# Minibinder design against a bacterial CBS domain-containing protein

The target is a bacterial CBS domain-containing protein, possibly one domain of a longer chain.

Target sequence: MTAGEICIREVAIATRKETLMEASKRMREYHVGNLVVVEEKEGERIPIGILTDRDIVVGVMANAPDYIGSLTVEDVMTPEPVTALENDDIAEVLKKMRSRGFRRIPVVNAKGGLEGILTLDDVLEQIWEQLTDMVTIISREQNLEKERRA

Starting binder, 90 residues: QTLLEFAEEVIQVFKKYDFENMDEDEFEELMEPLEEIFEDFADEDDGDFEELGDAYYDFRSSDNSEDNLLFFLLDILILFLDLLEALEEQ

In silico complex, binder last:
């Protein structure tokens, strides 16, 4: 089971020069607390940073609120995000997320282009659904065997 | 008990809870039936239960944060999914 198989392909993104107000509105629109900051390079969206609602609230509003209207995403973001490859084994990705304390990790292709996002909640939901499907398949096979023998 | 029946019991336990908003009382309510399931499973397959038991004790000695709970639950679900997939391939 790989990161690419589990990840959510619709990812909320931002760019370097967007304002924090634009980024905040996007977080609200998509119901997320994080945006993957991307840069276009050779047709790929390359992750270059992570911006969180905490970065805005704690980093700017609590510290330098007068600048909220003039600061951009790149001024506040955490650069050089940790990512997973689409073909990475999910158990290894989860170990990385646990050791680094991440609830979310961007998933990239071999060129480093953004393909998706992994969150702990989405991984749990997907594995639970796969387990439920497997149980249903095996249970149905057992019922068909009972019906043929009756 | 079959592996299928253990997996069904695990699924039913996990359906009851919102893991993002779980408090300590809800955690204890979750763990009691899981421990019973794991004890019954261990009587039939000592190797796989030992891995879960180790993960459980490591989790219980941690700070019981929401993230550590989610990682523990994921370990359980992945193990059962892997075991069911192996059974179906035979």
């Amino acid at each position: 089971m790989t990161a690419g198989e589990i990840c959510i392909r619709e990812v909320a993104i931002a760019t370097r020069k967007e304002t924090l107000m634009e980024a905040s509105k996007r977080m609200r629109e998509y119901h997320v607390g994080n945006l993957v900051v991307v840069e276009e390079k050779e047709g790929e969206r390359i992750p270059i940073g992570i911006l969180t609602d905490r970065d805005i609230v704690v980093g700017v509003m609590a510290n330098a609120p007068d600048y909220i209207g003039s600061l951009t995403v790149e001024d506040v973001m955490t650069p050089e995000p940790v990512t997973a490859l689409e073909n990475d084994d999910i158990a290894e990705v989860l170990k990385k997320m646990r050791s680094r304390g991440f609830r979310r990790i961007p998933v990239v292709n071999a060129k480093g282009g953004l393909e998706g996002i992994l969150t702990l909640d989405d991984v749990l939901e997907q594995i639970w659904e796969q387990l439920t499907d497997m149980v249903t398949i095996i249970s149905r096979e057992q019922n068909l065997e009972k019906e043929r023998r009756a | 008990q079959t592996l299928l029946e253990f997996a069904e019991e695990v699924i039913q336990v996990f359906k009851k809870y919102d893991f993002e908003n779980m408090d300590e009382d809800e955690f204890e309510e979750l763990m009691e039936p899981l421990e019973e399931i794991f004890e019954d499973f261990a009587d039939e397959d000592d190797g796989d239960f030992e891995e879960l038991g180790d993960a459980y004790y490591d989790f219980r000695s941690s700070d019981n944060s929401e993230d550590n709970l989610l990682f523990f639950l994921l370990d359980i679900l992945i193990l059962f999914l892997d075991l069911l997939e192996a059974l179906e391939e035979q």

The site is mostly helical, spanning target Ala91 to Arg98 and Leu120 to Gln142, with loop residue Arg103 alongside. The starting binder meets it mainly with helices 1 and 4. All structures and outcomes here come from computation, so every statement about binding is a prediction. Swaps always refer to binder residues.

Variant 1. The swaps are Ile11Leu, Val13Leu, Phe19Val and Leu74Ala. Ile11 touches target Trp128, Leu131 and Val135, Phe19 touches Leu124, Leu74 touches Leu94, Val123 and Leu124, and Val13 has no stable partner. Predicted affinity rises over the start, making this the current lead. Leu11 keeps the same partners, Val19 loses contact and Ala74 retains only Leu124. Binder Leu77 now reaches Trp128 and Leu131, perhaps because smaller side chains let helix 4 settle closer.

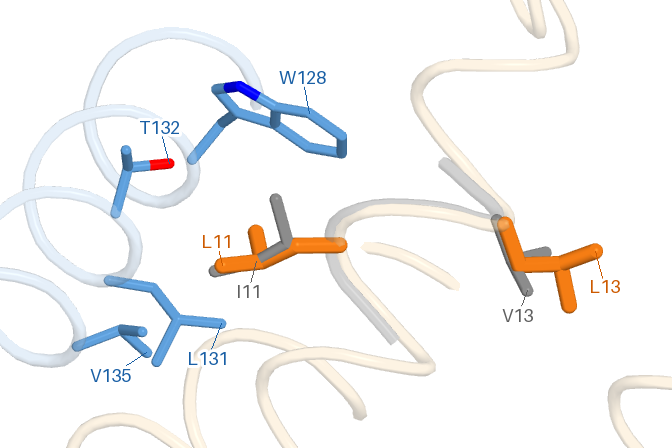
Ile11Leu and Val13Leu, with target Trp128, Leu131 and Val135; old side chains are gray, new ones orange and target residues blue. Throughout, dashed lines are the polar contacts of just the one model drawn; the text follows the consensus of the predictions, so the two can differ.

Variant 2. This combines Leu4Ile, Phe14Leu, Glu20Gln and Ala74Gln. Leu4 rests on target Val135, Ile138 and Ser139, Phe14 on Trp128, Glu20 beside Asp121, and Ala74 on Leu124. The variant ranks far worse and yields no reliable complex. A long polar glutamine may fit poorly in the hydrophobic space at 74.

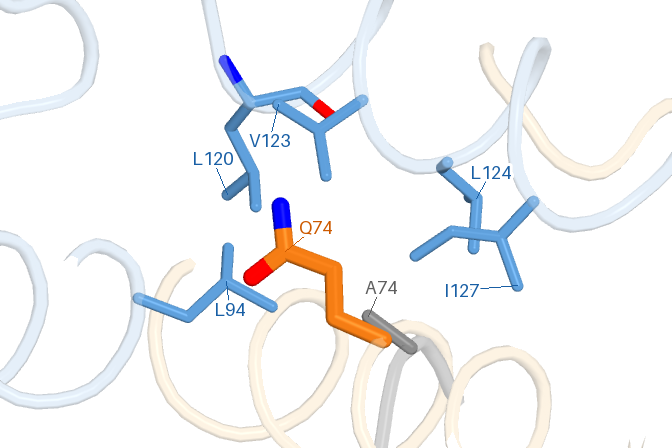
Ala74Gln, laid onto the earlier design's pose, with target Leu94, Val123 and Leu124.

Variant 3. Next come Phe6His, Phe14Met and Asp75Glu. Phe6 has no stable partner, Phe14 touches target Trp128, and Asp75 pairs with Arg98. The variant is predicted to bind better and becomes the current lead. Met14 keeps Trp128, while Glu75 only grazes Leu94 and Arg98. New salt bridges, from binder Glu20 to Arg103 and Glu51 to Lys95 and Arg98, may account for the gain.

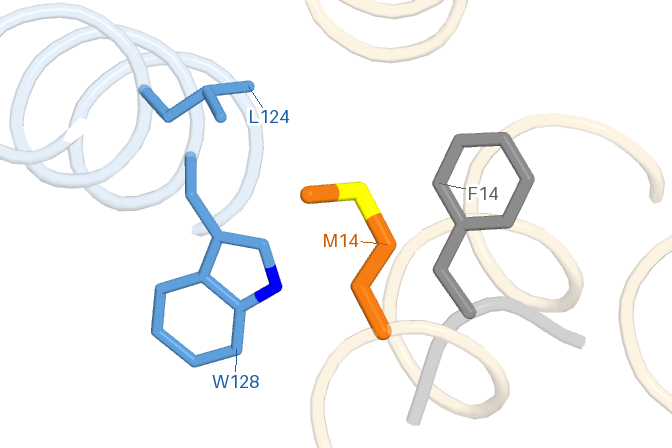
Phe14Met, with target Leu124 and Trp128.

Variant 4. The swaps are Ala7Gln, Asp54Tyr, Phe71Met and Leu73Met. Phe71 lies against target Met97, Arg98 and Leu120, while Ala7 brushes Leu131 and Val135, Asp54 brushes Arg98, and Leu73 brushes Leu124. Predicted affinity falls sharply, and the binder's placement becomes uncertain. Losing the broad ring at 71 or crowding position 7 could be responsible.

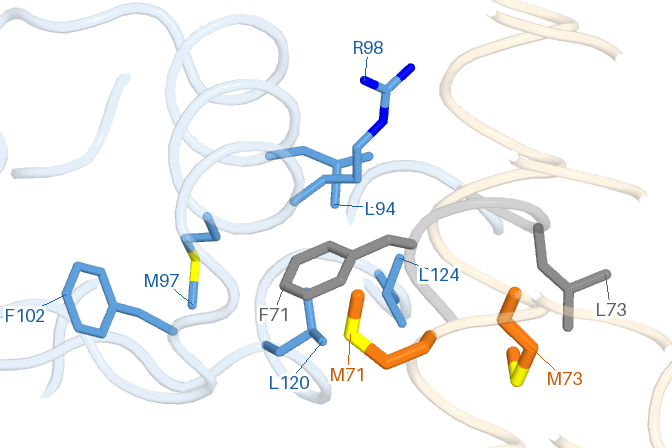
Phe71Met and Leu73Met, with target Met97, Arg98, Leu120 and Leu124.

Variant 5. Met14Gly, Lys15His and Leu77Arg all alter neighbors of target Trp128. Met14 packs against it, Lys15 grazes it, and Leu77 touches both it and Ile127. A much weaker binder is expected, and no dependable pose emerges. Arginine probably buries a charge among hydrophobic residues, and glycine may loosen helix 1.

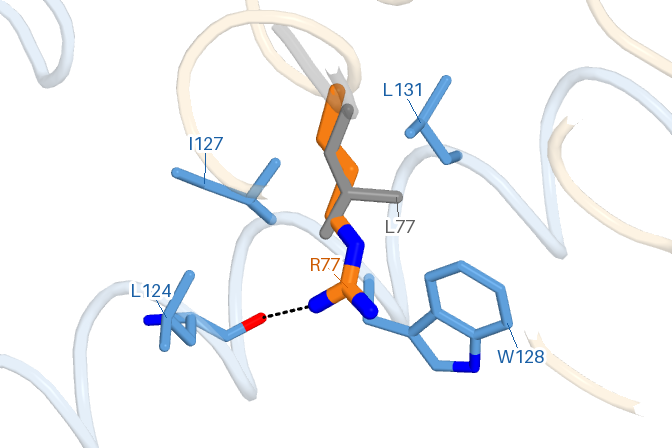
Leu77Arg, with target Ile127, Trp128 and Leu131.

Variant 6. This carries Glu51Phe, Leu77Phe and Glu85Lys. Glu51 pairs with target Lys95 and Arg98, Leu77 touches Ile127 and Trp128, and Glu85 skims Met134. The variant scores about level with the current lead, which stays. Phe77 adds Leu124 and Leu131, and Lys85 packs against Met134, but binder positions 51 and 58 lose their salt bridges. Gains and losses may cancel.

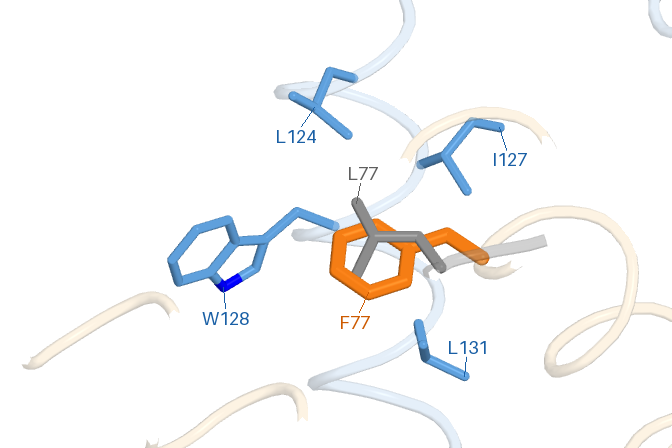
Leu77Phe, with target Leu124, Ile127, Trp128 and Leu131.

Variant 7. The swaps are Glu20Phe, Asp43Gly and Ile78Leu. Glu20 pairs with target Arg103 but sits near the like-charged Asp121, Ile78 touches Leu94 and Ile127, and Asp43 has no stable partner. The variant ranks better and takes over as the current lead. Phe20 lies across Asp121, Leu124 and Glu125, and Leu78 reaches Ile90, Ala91 and Ile127. Replacing charge repulsion with packing plausibly outweighs the lost salt bridge.

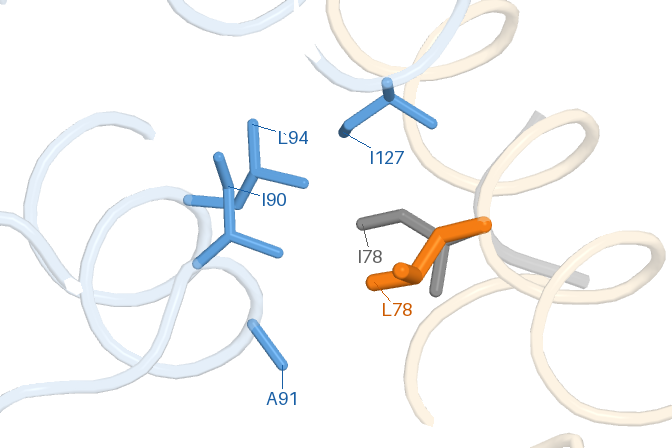
Ile78Leu, with target Ile90, Ala91, Leu94 and Ile127.

Variant 8. Here the swaps are Ala7Ser, Glu8Gln and Leu34Met. Ala7 grazes target Leu131 and Val135, Glu8 touches Val135 and hydrogen-bonds to Ser139, and Leu34 makes no lasting contact. The variant is predicted to bind much worse. Ser7 only brushes Val135, and Gln8 keeps the hydrogen bond but loses its packing. These small shifts hardly explain the drop, though serine may weaken helix 1.

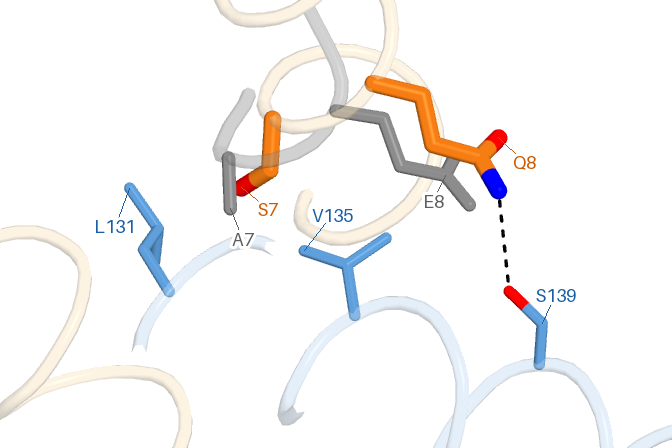
Glu8Gln and Ala7Ser, with target Leu131, Val135 and Ser139.

Variant 9. Ala7Ser returns with Glu51Ser and Glu88Lys. Ala7 skims target Leu131 and Val135, Glu51 pairs with Lys95 and Arg98, and Glu88 touches Ile138 near the like-charged Glu141. The variant scores far below the current lead, without a trustworthy pose. Lysine should suit Glu141, so suspicion falls on the lost salt bridges and the recurring Ser7.

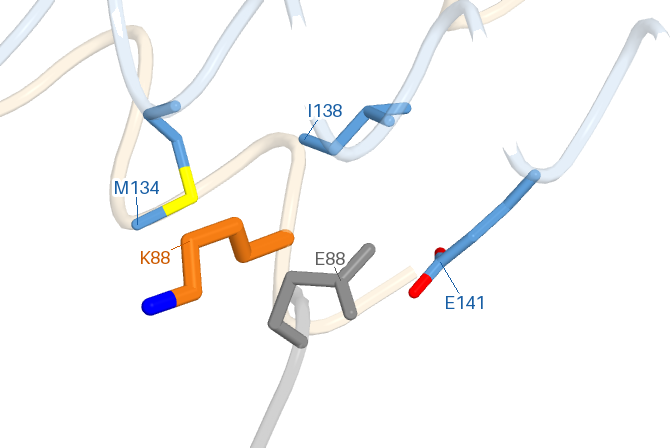
Glu88Lys, laid onto the earlier design's pose, with target Met134, Ile138 and Glu141.

Variant 10. This combines Met14Gly, Val19Tyr and Leu78Tyr. Met14 touches target Trp128, Val19 grazes Leu124 and Trp128, and Leu78 meets Ile90, Ala91 and Ile127. Predicted affinity falls. Tyr19 packs against Leu124 and Trp128, and Tyr78 adds Met1 and a hydrogen bond to Asp89, but Gly14 nearly loses Trp128. Glycine's cost to packing and helix stability may exceed what the tyrosines add.

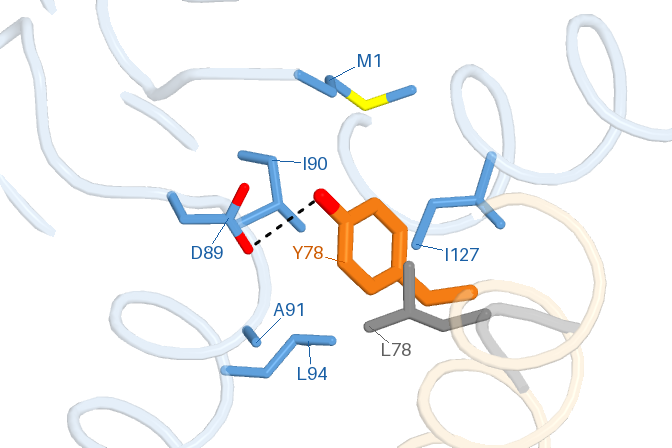
Leu78Tyr, with target Met1, Asp89, Ile90, Ala91 and Ile127.

Variant 11. The swaps are Phe20Asn, Ala74Thr and Leu77Val. Phe20 covers target Asp121, Leu124 and Glu125, Ala74 touches Leu94, and Leu77 touches Trp128 and Leu131. The variant ranks far worse. The binder shifts: Asn20 loses contact, Thr74 meets Arg98, Val77 moves to Leu94 and Leu124, and the salt bridges of binder Asp58 and Asp67 break. Beta-branched side chains may disturb the seating of helix 4.

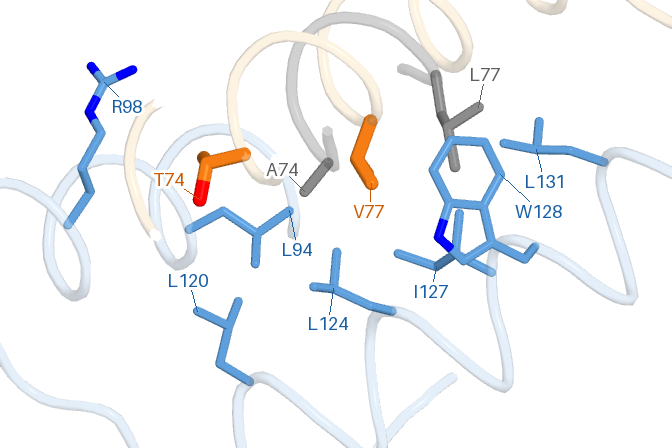
Leu77Val and Ala74Thr, with target Leu94, Arg98, Leu124, Trp128 and Leu131.

Variant 12. Leu11Glu, Phe71Gln and Ala74Gln each introduce a polar side chain. Leu11 touches target Leu131, Thr132 and Val135, Phe71 touches Leu94, Met97, Arg98 and Leu120, and Ala74 touches Leu94. The result is expected to be a far weaker binder, with no well-defined complex. Burying polar groups against these largely hydrophobic patches is the likely cost.

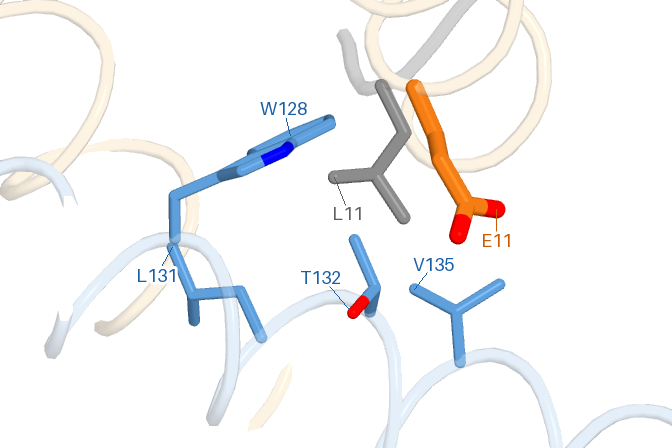
Leu11Glu, with target Trp128, Leu131, Thr132 and Val135.

Variant 13. This carries Asp54Tyr, Ala55Gln and Leu77Phe. Asp54 brushes target Arg98, Ala55 packs against it, and Leu77 touches Trp128 and Leu131. The variant scores below the current lead. Phe77 adds Leu124 and Ile127, but neither Tyr54 nor Gln55 holds Arg98, and binder Glu66 approaches the like-charged Asp121. Since Phe77 accompanies no net change in variant 6, the helix 3 swaps are likelier causes.

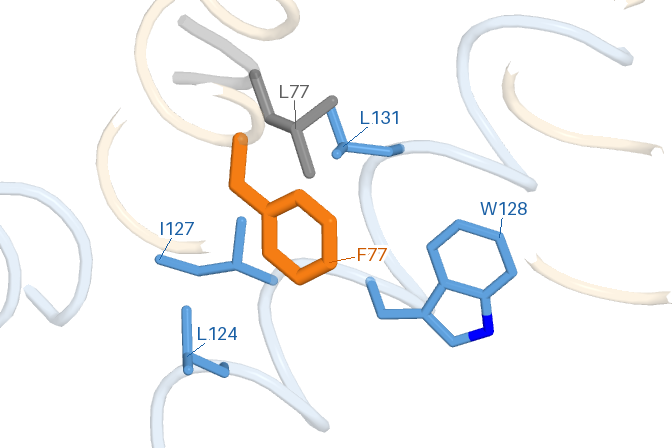
Leu77Phe, with target Leu124, Ile127, Trp128 and Leu131.

Variant 14. The swaps are Lys16Ser, Phe27Val and Pro33Arg, and none of the old residues has a stable target partner. Predicted affinity rises, and the variant becomes the current lead. The new residues also stay off the target, while binder Val19 gains Trp128 and Ala74 regains Leu124. The effect seems indirect, possibly because removing proline steadies helix 2.

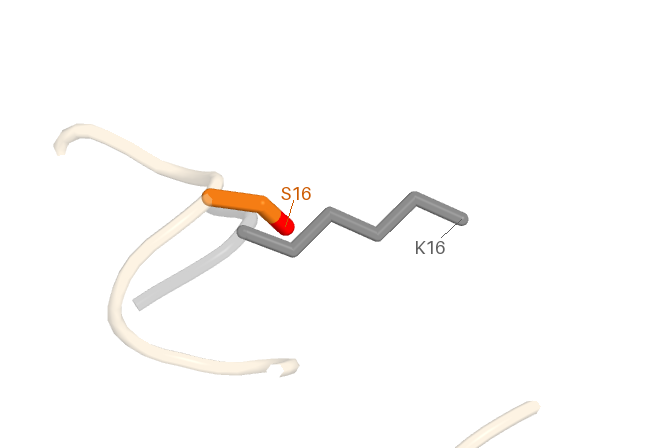
Lys16Ser, with no target residue close enough to draw.

Variant 15. Gln1Tyr, Leu11Phe, Phe20Arg and Leu84Trp come together. Gln1 has no stable partner, Leu11 touches target Leu131 and Val135, Phe20 covers Asp121, Leu124 and Glu125, and Leu84 meets Met134 and Ile138. The variant is predicted to bind far worse. Tyr1 grazes Gln142, Phe11 adds Trp128 and Trp84 keeps the same partners, but Arg20 holds nothing despite the nearby acids. Lost packing at 20 and crowding by the larger rings are plausible causes.

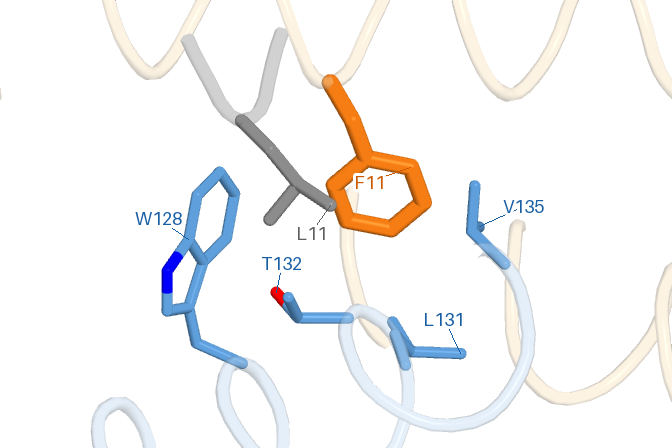
Leu11Phe, with target Trp128, Leu131 and Val135.

Variant 16. The swaps are Asp67Phe, Phe80Gly and Leu84Ser. Asp67 forms a salt bridge with target Arg103, Phe80 touches Leu131, and Leu84 touches Met134 and Ile138. The variant ranks far worse and cannot be placed reliably. Removing both a charge pair and hydrophobic packing probably leaves helix 4 poorly anchored.

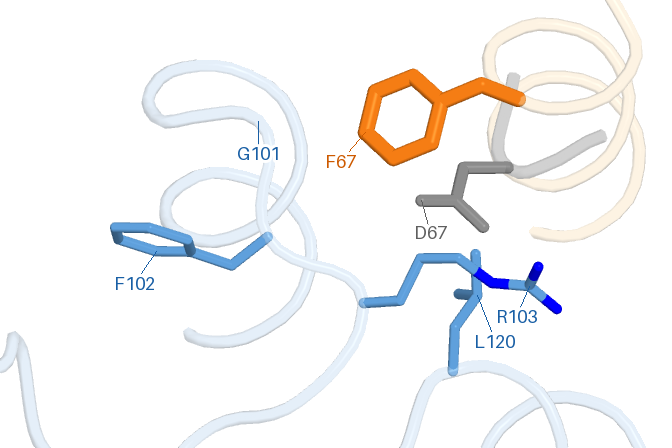
Asp67Phe, with target Phe102, Arg103 and Leu120.

Variant 17. This combines His6Phe, Glu8Gln and Ala42Glu. Only Glu8 holds the target, touching Val135 and hydrogen-bonding to Ser139. Predicted affinity is essentially unchanged, and the current lead stays. Gln8 preserves both interactions, and the others remain off the target. The charge at 8 appears dispensable, which points toward Ser7 or Met34 as the cause in variant 8.

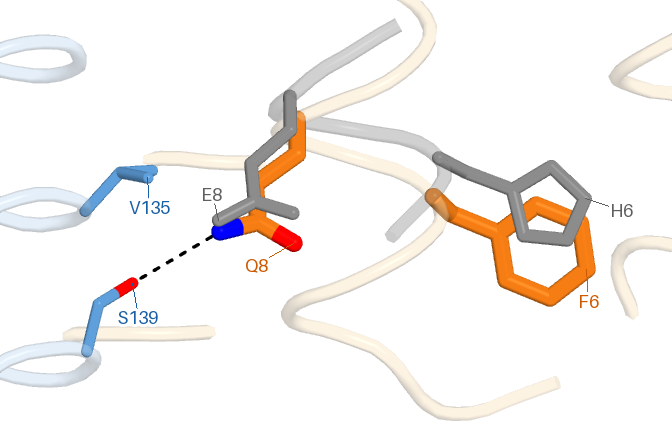
Glu8Gln and His6Phe, with target Val135 and Ser139.

Variant 18. The swaps are Leu11Phe, Ala74Ile and Glu75Met. Leu11 touches target Leu131 and Val135, Ala74 touches Leu94 and Leu124, and Glu75 pairs with Arg98. A much weaker binder is expected, and its pose is uncertain. Extra bulk at 11 and 74 may force the surfaces apart, and methionine cannot keep the salt bridge.

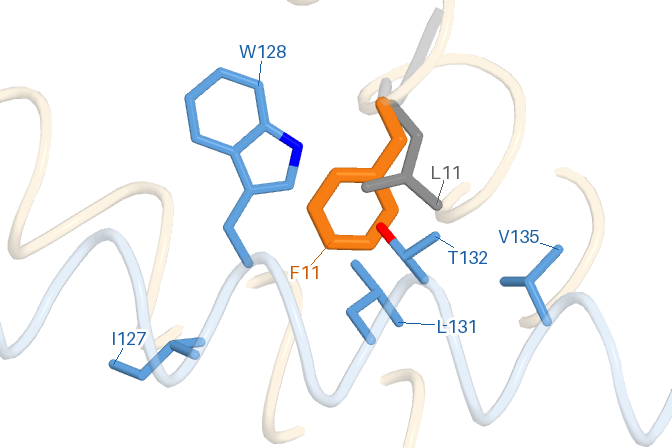
Leu11Phe, laid onto the earlier design's pose, with target Trp128, Leu131 and Val135.

The best design is variant 14, which also carries the swaps of variants 1, 3 and 7. It ranks far better than the start, and its interface is predicted with confidence.

Final sequence: QTLLEHAEEVLQLMKSYDVFNMDEDEVEELMERLEEIFEDFAGEDDGDFEELGDAYYDFRSSDNSEDNLLFFLAEILLLFLDLLEALEEQ

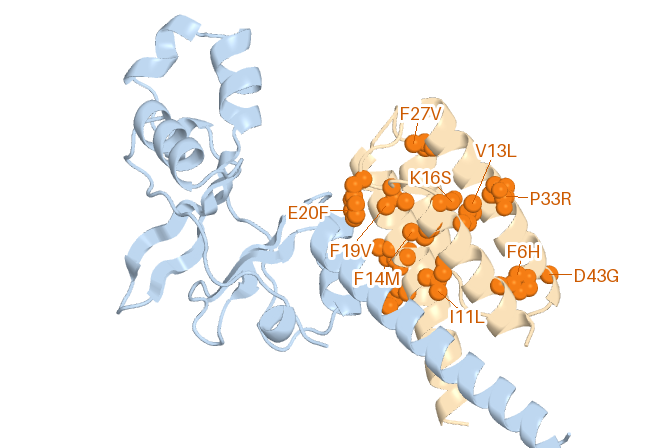
The final complex, with the target pale blue, the binder pale orange and side chains that differ from the start as orange spheres.

Because swaps always come in groups, preferences at single positions are inferences. The predictions favor a hydrophobic face on binder helix 4, where Leu70, Phe71, Ala74, Leu77, Leu78, Phe80, Leu81 and Leu84 cover the target from Ala91 and Leu94 through Leu120 to Ile138. Position 74 does best small, while 77 seems to accept leucine or phenylalanine. On helix 1, binder Leu4, Leu11 and Met14 supply flexible hydrophobic packing along target Trp128 to Ile138, and glutamate or glutamine at 8 bonds to Ser139. In the following loop, binder Val19 meets Trp128 and Phe20 covers Asp121, Leu124 and Glu125.

At the rim, the predictions favor acidic binder residues at 51, 58, 67 and 75, facing target Lys95, Arg98 and Arg103. They disfavor variants with polar residues at 7, 11, 71, 74 or 77, glycine at 14 or 80, phenylalanine at 11, or anything tried that is larger than alanine at 74.